# Fitting a minibinder to an acyltransferase

The surface this binder covers, on an acyltransferase from Bacteroides oleiciplenus, consists of two largely hydrophobic helical stretches and the loop between them. The binder has 63 residues and two helices.

Target sequence: MIAEKKERAKPTRGFKRVWQLSLRCIINNVPLTMAQKTCLYRLIGVNMGEGVLMGKIIIDGIHPEDIFIGSGTTITQGTVLLTHFYDTSNLKEHAYYRGKIHIGKNCYIGMNTIFTKSVTIGDGVVIGAGSVVNKDIPPYQVWAGVPVRFICNRYKDESEIPTNANEFKAI

Starting binder: MKFLEEYLKQLKKFVKEFTKVNEEESKGNEEAKKRNKQLLKAMVAVMIFLGIAAYLIEKEKKQ

Predicted complex (target, then binder):
Amino acid sequence: MIAEKKERAKPTRGFKRVWQLSLRCIINNVPLTMAQKTCLYRLIGVNMGEGVLMGKIIIDGIHPEDIFIGSGTTITQGTVLLTHFYDTSNLKEHAYYRGKIHIGKNCYIGMNTIFTKSVTIGDGVVIGAGSVVNKDIPPYQVWAGVPVRFICNRYKDESEIPTNANEFKAI
Amino acid sequence: MKFLEEYLKQLKKFVKEFTKVNEEESKGNEEAKKRNKQLLKAMVAVMIFLGIAAYLIEKEKKQ
């Protein structure tokens, strides 16, 4: 039984569709730096803090404004960020519901990671390459797998947590 | 013509923001500055072409 309110997703049309397709074509076919790609994803409508770096990723083109990425986070190539999900509880409706993806500050999202649900990822999270993220993840943890599972904490205690993005390293 | 006005508005924003990123990345590197300027020009040309093509497709749908 579905207990939560759902907002239907609807396709992007007109100018916005052309704009998004044009920018995605450039991202996919022009050799750009990660900073240049990130600029284009921001112009598509992805919400990002300062110092975000994005490789060539897959967004479904429906609601890029439902993607939120905190400052200092790196999202590596091949990551899939979906903001609409098929409602399997009522297959006769053929309906997609809208969902948001929030990724915190100073995260590292390994290549080819797939986000399959509306989730919130805490600050300082590391997600291993090839993972399927289907649940919220607490901050400063390392998760990996299909579906993701807890691997370890990044730090022994709060005193080891870096206070600026340059001290966070990819694993 | 509202489609073209919105497209041009976003294209101007693109030029502004992409130039800003390029200046930050190419600081102190004249060869990179030249390359990024040529890249921006090429991208703008392609985006103008795509905008015109999309406008003509929209116009055809009203036939």

All structures and outcomes here are computed predictions, untested in the lab. Each round mutates the template, the best design so far, and only an improvement replaces it.

## Round 1: E6F

Q: How does E6F stack up against the starting template?

A: Roughly level in predicted binding. The ring keeps glutamate's contact with target Phe15 and adds Lys16, but the binder loses contacts elsewhere.

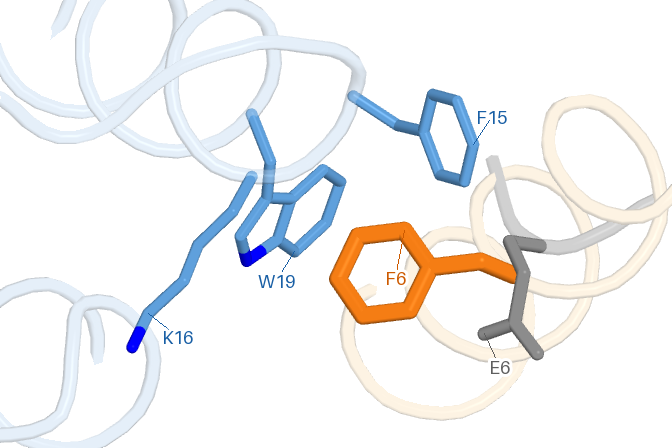
E6F (old side chain gray, new orange) beside target Phe15, Lys16 and Trp19 (blue). These views use one predicted model apiece and draw its polar contacts as dashes; the text follows the consensus of the predictions, so the two can differ.

## Round 2: N22S

Q: I need a binder at least as good as the template. Does N22S clear that bar?

A: Yes, it is predicted to surpass it, and becomes the template. Serine keeps asparagine's hydrogen bond to target Gln36, while binder Phe18 gains target Leu32. The shorter side chain may let the surfaces settle closer.

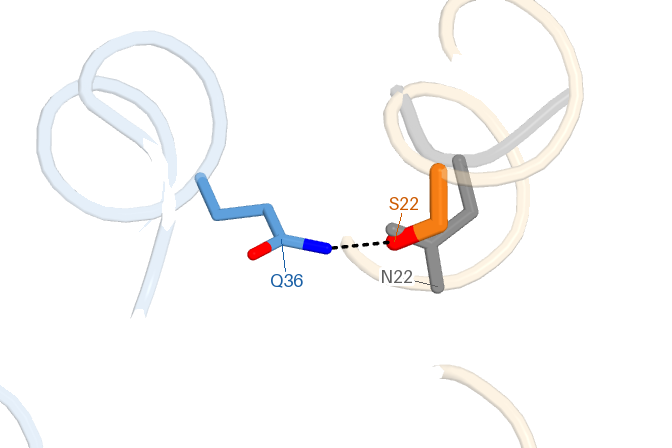
N22S beside target Gln36.

## Round 3: M47L

Q: Before I order M47L, does it hurt binding?

A: No, it is predicted to help, and carries forward. Methionine meets target Trp19 and Ile26; leucine also reaches Ser22 and Leu23. Its branched shape probably fits this hydrophobic patch more snugly.

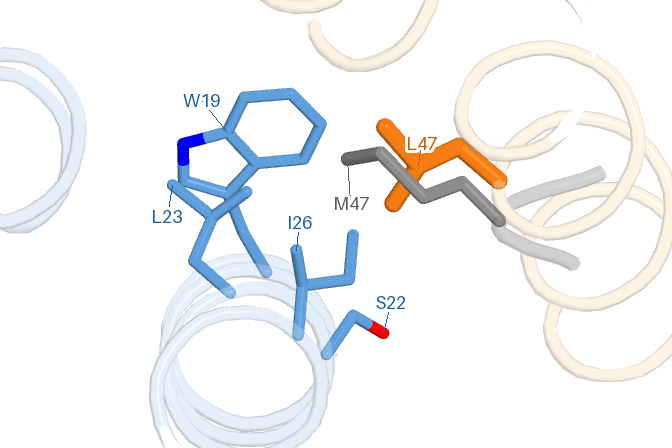
M47L against target Trp19, Ser22, Leu23 and Ile26.

## Round 4: F3G/L4F/Q10L/V46F

Q: How does this combination compare with the template?

A: Ahead in predicted binding, so all four mutations stay. Binder Gly3 largely releases target Phe15, which Phe4 newly engages. Binder Leu10 keeps target Trp19 but drops Phe15. Phe46 reaches target Ser22, Cys25 and Ile26, where valine had no lasting contact. Added hydrophobic coverage may explain the gain, but no single mutation can claim it.

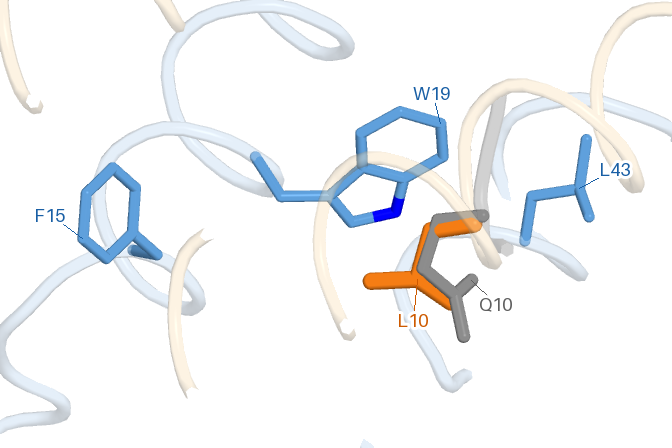
Q10L near target Phe15, Trp19 and Leu43.

## Round 5: E17D/F18L/E25R/L39F

Q: Does this variant at least match the template?

A: No, its predicted binding falls short. Binder Arg25 loses the hydrogen bond to target Thr33, Asp17 slips from target Leu43, and Leu18 trades target Leu32 for Cys39. Phe39's closer contact with target Val30 and Pro31 apparently cannot compensate.

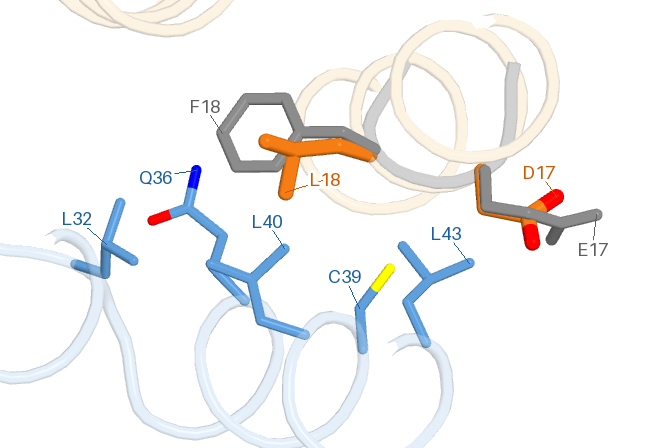
F18L/E17D with target Leu32, Gln36, Cys39, Leu40 and Leu43.

## Round 6: M1S

Q: Would ordering M1S cost me any binding?

A: No, it is modelled as essentially neutral. Methionine rests against target Phe15 and serine only grazes it, suggesting this terminal contact matters little.

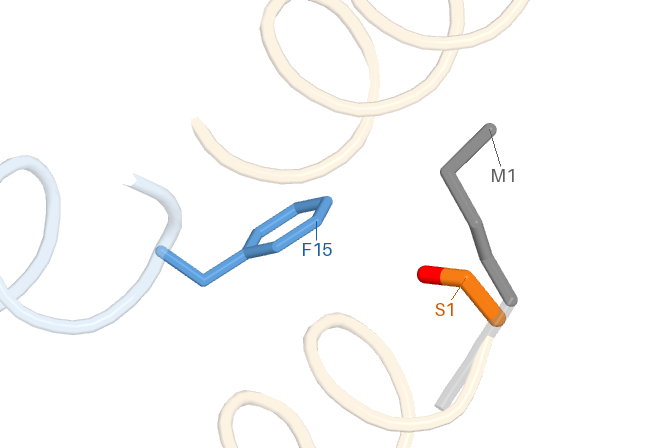
M1S near target Phe15.

## Round 7: L50R

Q: Where does L50R stand against the template?

A: Far behind in predicted binding. Leucine only brushes target Val18 and Ser22, and arginine holds no contact, so lost contacts hardly explain the drop. A charge may be costly beside this hydrophobic surface.

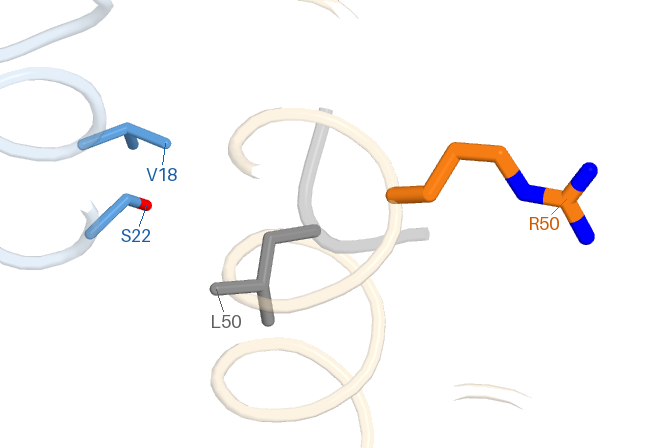
L50R near target Val18 and Ser22.

## Round 8: F46L

Q: Does F46L meet the template's standard?

A: Yes, it matches it in predicted binding, though Phe46 stays. Leucine gives up the ring's contacts with target Ser22, Cys25 and Ile26, so these seem dispensable.

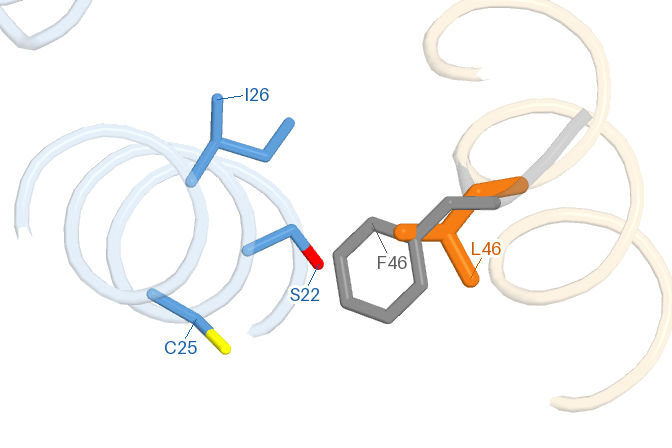
F46L beside target Ser22, Cys25 and Ile26.

## Round 9: F4L/E25R/R35P/F46L

Q: Before this set goes on the order sheet, does it harm binding?

A: Yes, predicted binding suffers badly. Binder Leu4 still meets target Phe15, but Arg25 and Pro35 lose hydrogen bonds to target Thr33 and the Pro31 backbone, respectively. Proline may also distort the second helix. Leu46 again sheds its contacts, a loss tolerated alone.

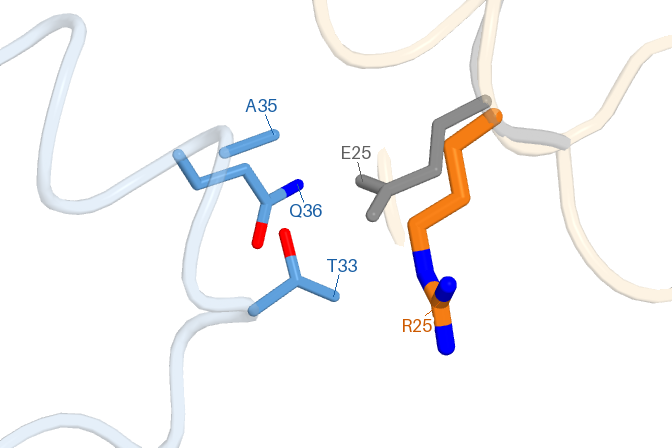
E25R near target Thr33, Ala35 and Gln36.

## Round 10: F18G/V21L/S22L/E25I

Q: How does this variant measure up?

A: Its predicted binding is far behind the template's. Binder Gly18 abandons target Leu32, Gln36 and Leu40, while the Leu22 and Ile25 side chains cannot hydrogen-bond to target Gln36 and Thr33. Leu21 shifts from target Ala35 and Gln36 toward Arg42 and Leu43, suggesting the helix slides.

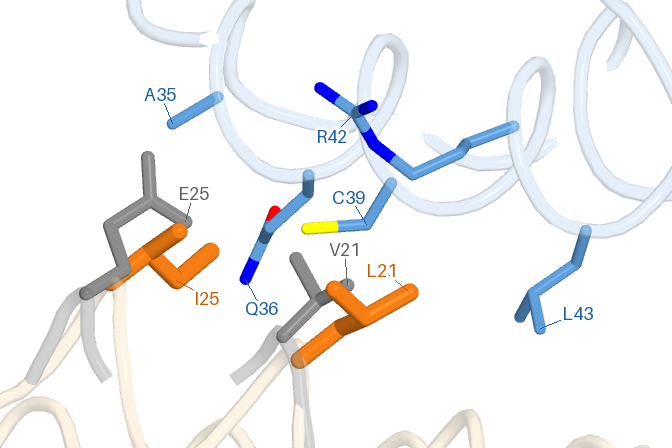
V21L/E25I with target Ala35, Gln36, Cys39, Arg42 and Leu43, the old binder overlaid on the new pose.

## Round 11: Y7W/R35Y/Y55L/K62N

Q: Is this one at least as good as the template?

A: Yes, it is predicted to match it. Binder Trp7 keeps target Phe15, Val18 and Trp19, Leu55 keeps Phe15, and position 62 stays off the interface. Tyr35 loses arginine's hydrogen bond to target Pro31, so that bond appears optional.

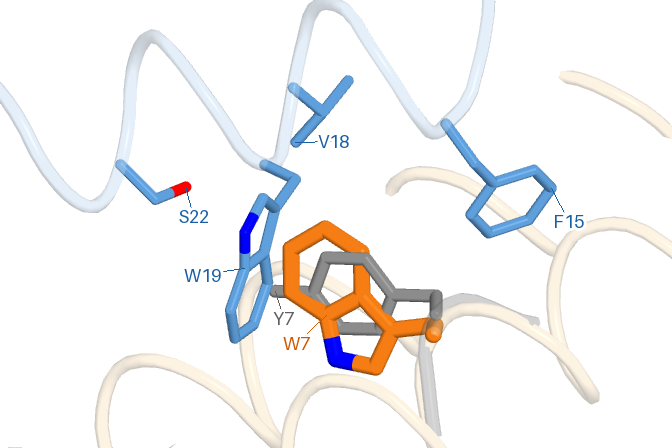
Y7W against target Phe15, Val18, Trp19 and Ser22.

## Round 12: E17P

Q: If I order E17P, does binding suffer?

A: Yes, it is predicted to weaken. Binder positions 17 and 13 both lose target Leu43, and Val21 loses target Cys39. Proline lacks the backbone hydrogen a helix needs and probably disturbs this stretch.

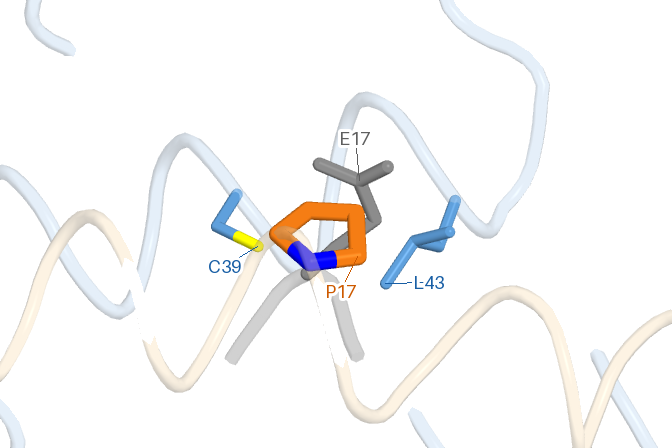
E17P near target Cys39 and Leu43.

## Round 13: L10F

Q: How does L10F fare against the template?

A: About level in modelled binding. Both side chains lie against target Trp19, and the larger ring finds no additional partner.

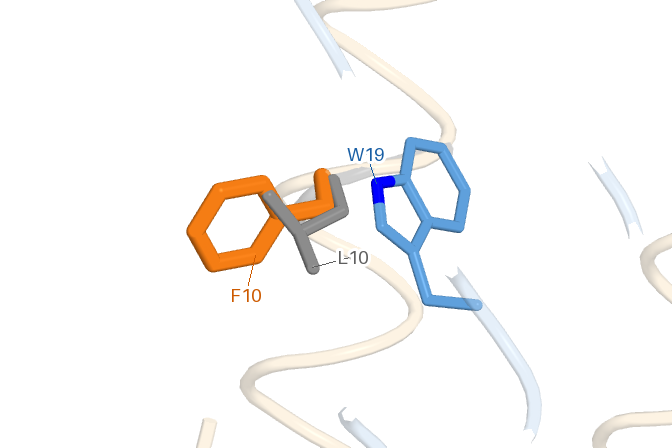
L10F beside target Trp19.

## Round 14: F4Y

Q: Does F4Y clear the template's bar?

A: Yes, with a predicted tie. Either ring sits against target Phe15, and the added hydroxyl makes no hydrogen bond to the target.

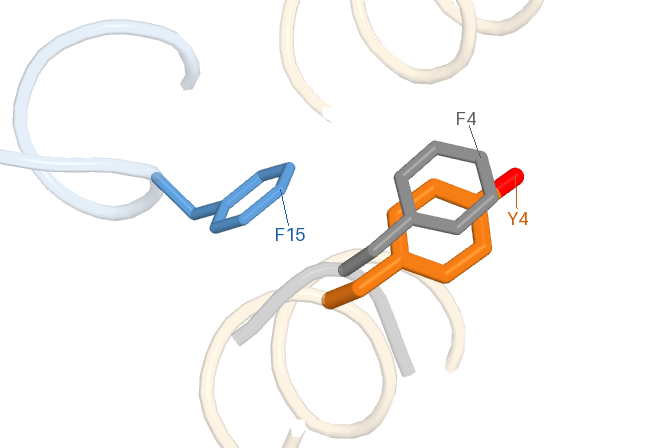
F4Y beside target Phe15.

## Round 15: K13E/F14D/S22H/L50F

Q: Before I order these together, do they hurt binding?

A: Yes, predicted binding drops sharply, and no reliable bound arrangement emerges. In the template, Phe14 nestles among target Trp19, Leu23, Leu40 and Leu43, an unlikely home for charged aspartate. The other mutations may contribute, including replacement of the serine that bonds to target Gln36.

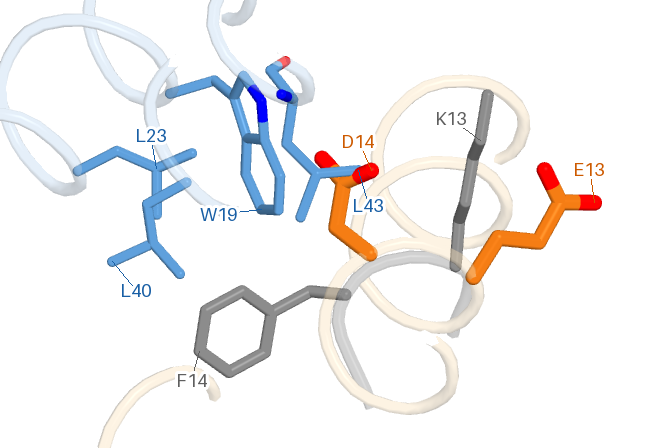
F14D/K13E, overlaid on the template's pose, with target Trp19, Leu23, Leu40 and Leu43.

## Round 16: G3Q/F14M/V21L/F46Y

Q: How does this set stack up against the template?

A: Far behind in predicted binding, with a placement too uncertain to read contacts from. Binder Phe14 again loses its ring, and Val21, which lies against target Ala35, Gln36 and Cys39, grows larger. Either could matter, but neither is tested alone.

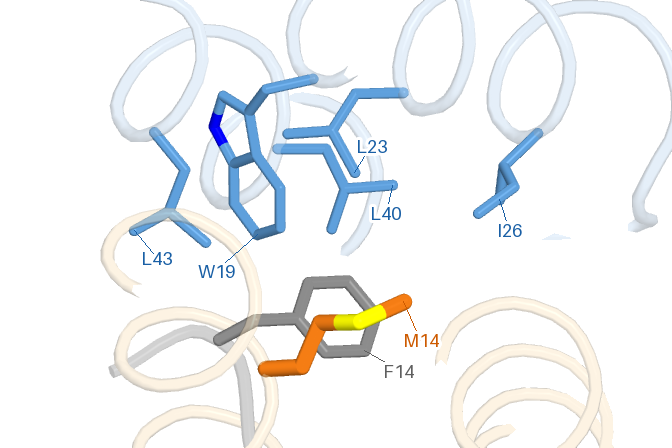
F14M, overlaid on the template's pose, with target Trp19, Leu23, Ile26, Leu40 and Leu43.

## Round 17: Y7Q/L11I/E17D/E25L

Q: I need to equal the template or better. Does this variant qualify?

A: No, its predicted binding falls far short. Binder Gln7 loses target Val18, Asp17 loses target Leu43, and Leu25 touches target Thr33 without a hydrogen bond. Ile11 gains on target Trp19 as binder Leu10 lets go. The losses may add up.

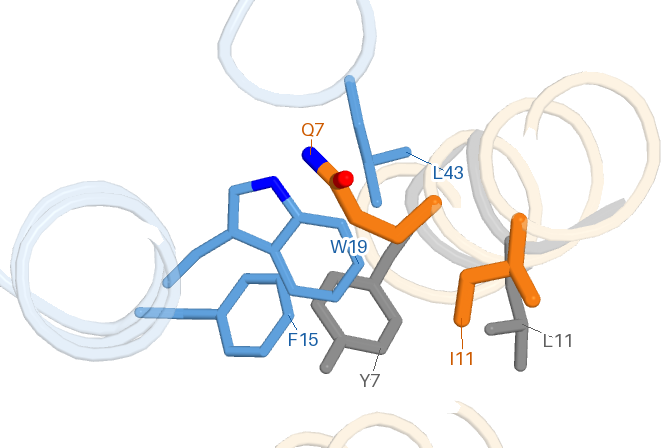
Y7Q/L11I with target Phe15, Trp19 and Leu43, the old binder overlaid on the new pose.

## Round 18: M1L

Q: Would putting M1L on the order sheet hurt binding?

A: No, it is predicted to be essentially neutral. Leucine loses methionine's contact with target Phe15, which again seems expendable.

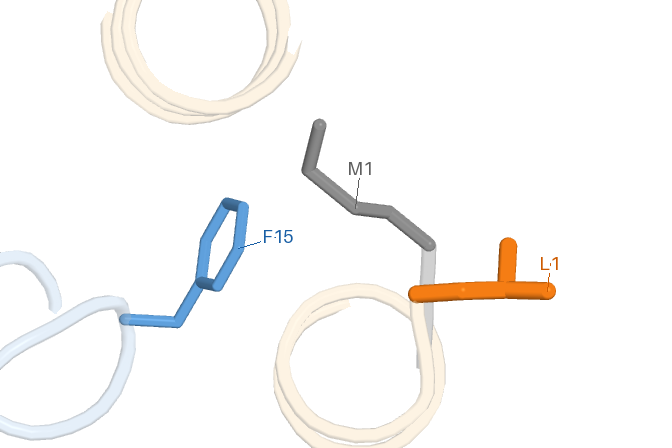
M1L near target Phe15.

## What this target wants

The best design is the round 4 template, carrying F3G/L4F/Q10L/N22S/V46F/M47L. It is predicted to bind far better than the start, with a confidently modelled interface.

Final binder: MKGFEEYLKLLKKFVKEFTKVSEEESKGNEEAKKRNKQLLKAMVAFLIFLGIAAYLIEKEKKQ

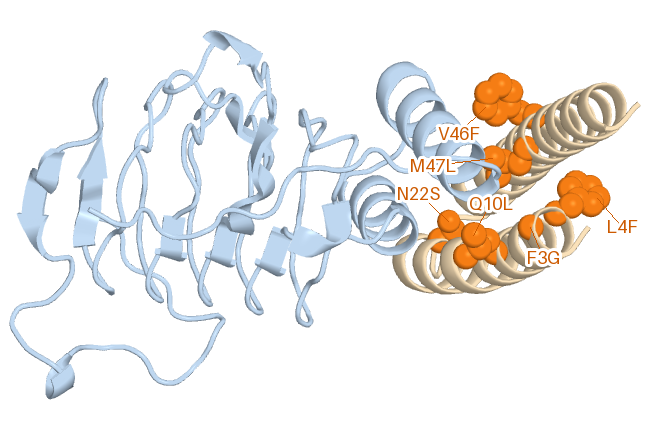
The final complex, with the target pale blue, the binder pale orange and mutated side chains as orange spheres.

The predictions favor a hydrophobic center. Aromatic binder residues at 7, 14 and 18 cover the target from Phe15 and Trp19 across to Leu40 and Leu43, and leucine beats methionine at binder position 47. Toward the target's loop they favor polar partners: a small serine at 22 for target Gln36, and glutamate at 25 for target Thr33. Every variant replacing Phe14, Phe18, Val21 or Glu25 in the binder fares worse, though always alongside other mutations.

Binder positions 1 and 6 tolerate the changes tried, 4 accepts phenylalanine or tyrosine, and 10 and 46 accept leucine or phenylalanine. The predictions argue against proline within the binding helices and arginine at 50, and, less directly, against charge at 14 or hydrophobic replacements for the hydrogen-bonding residues at 22 and 25.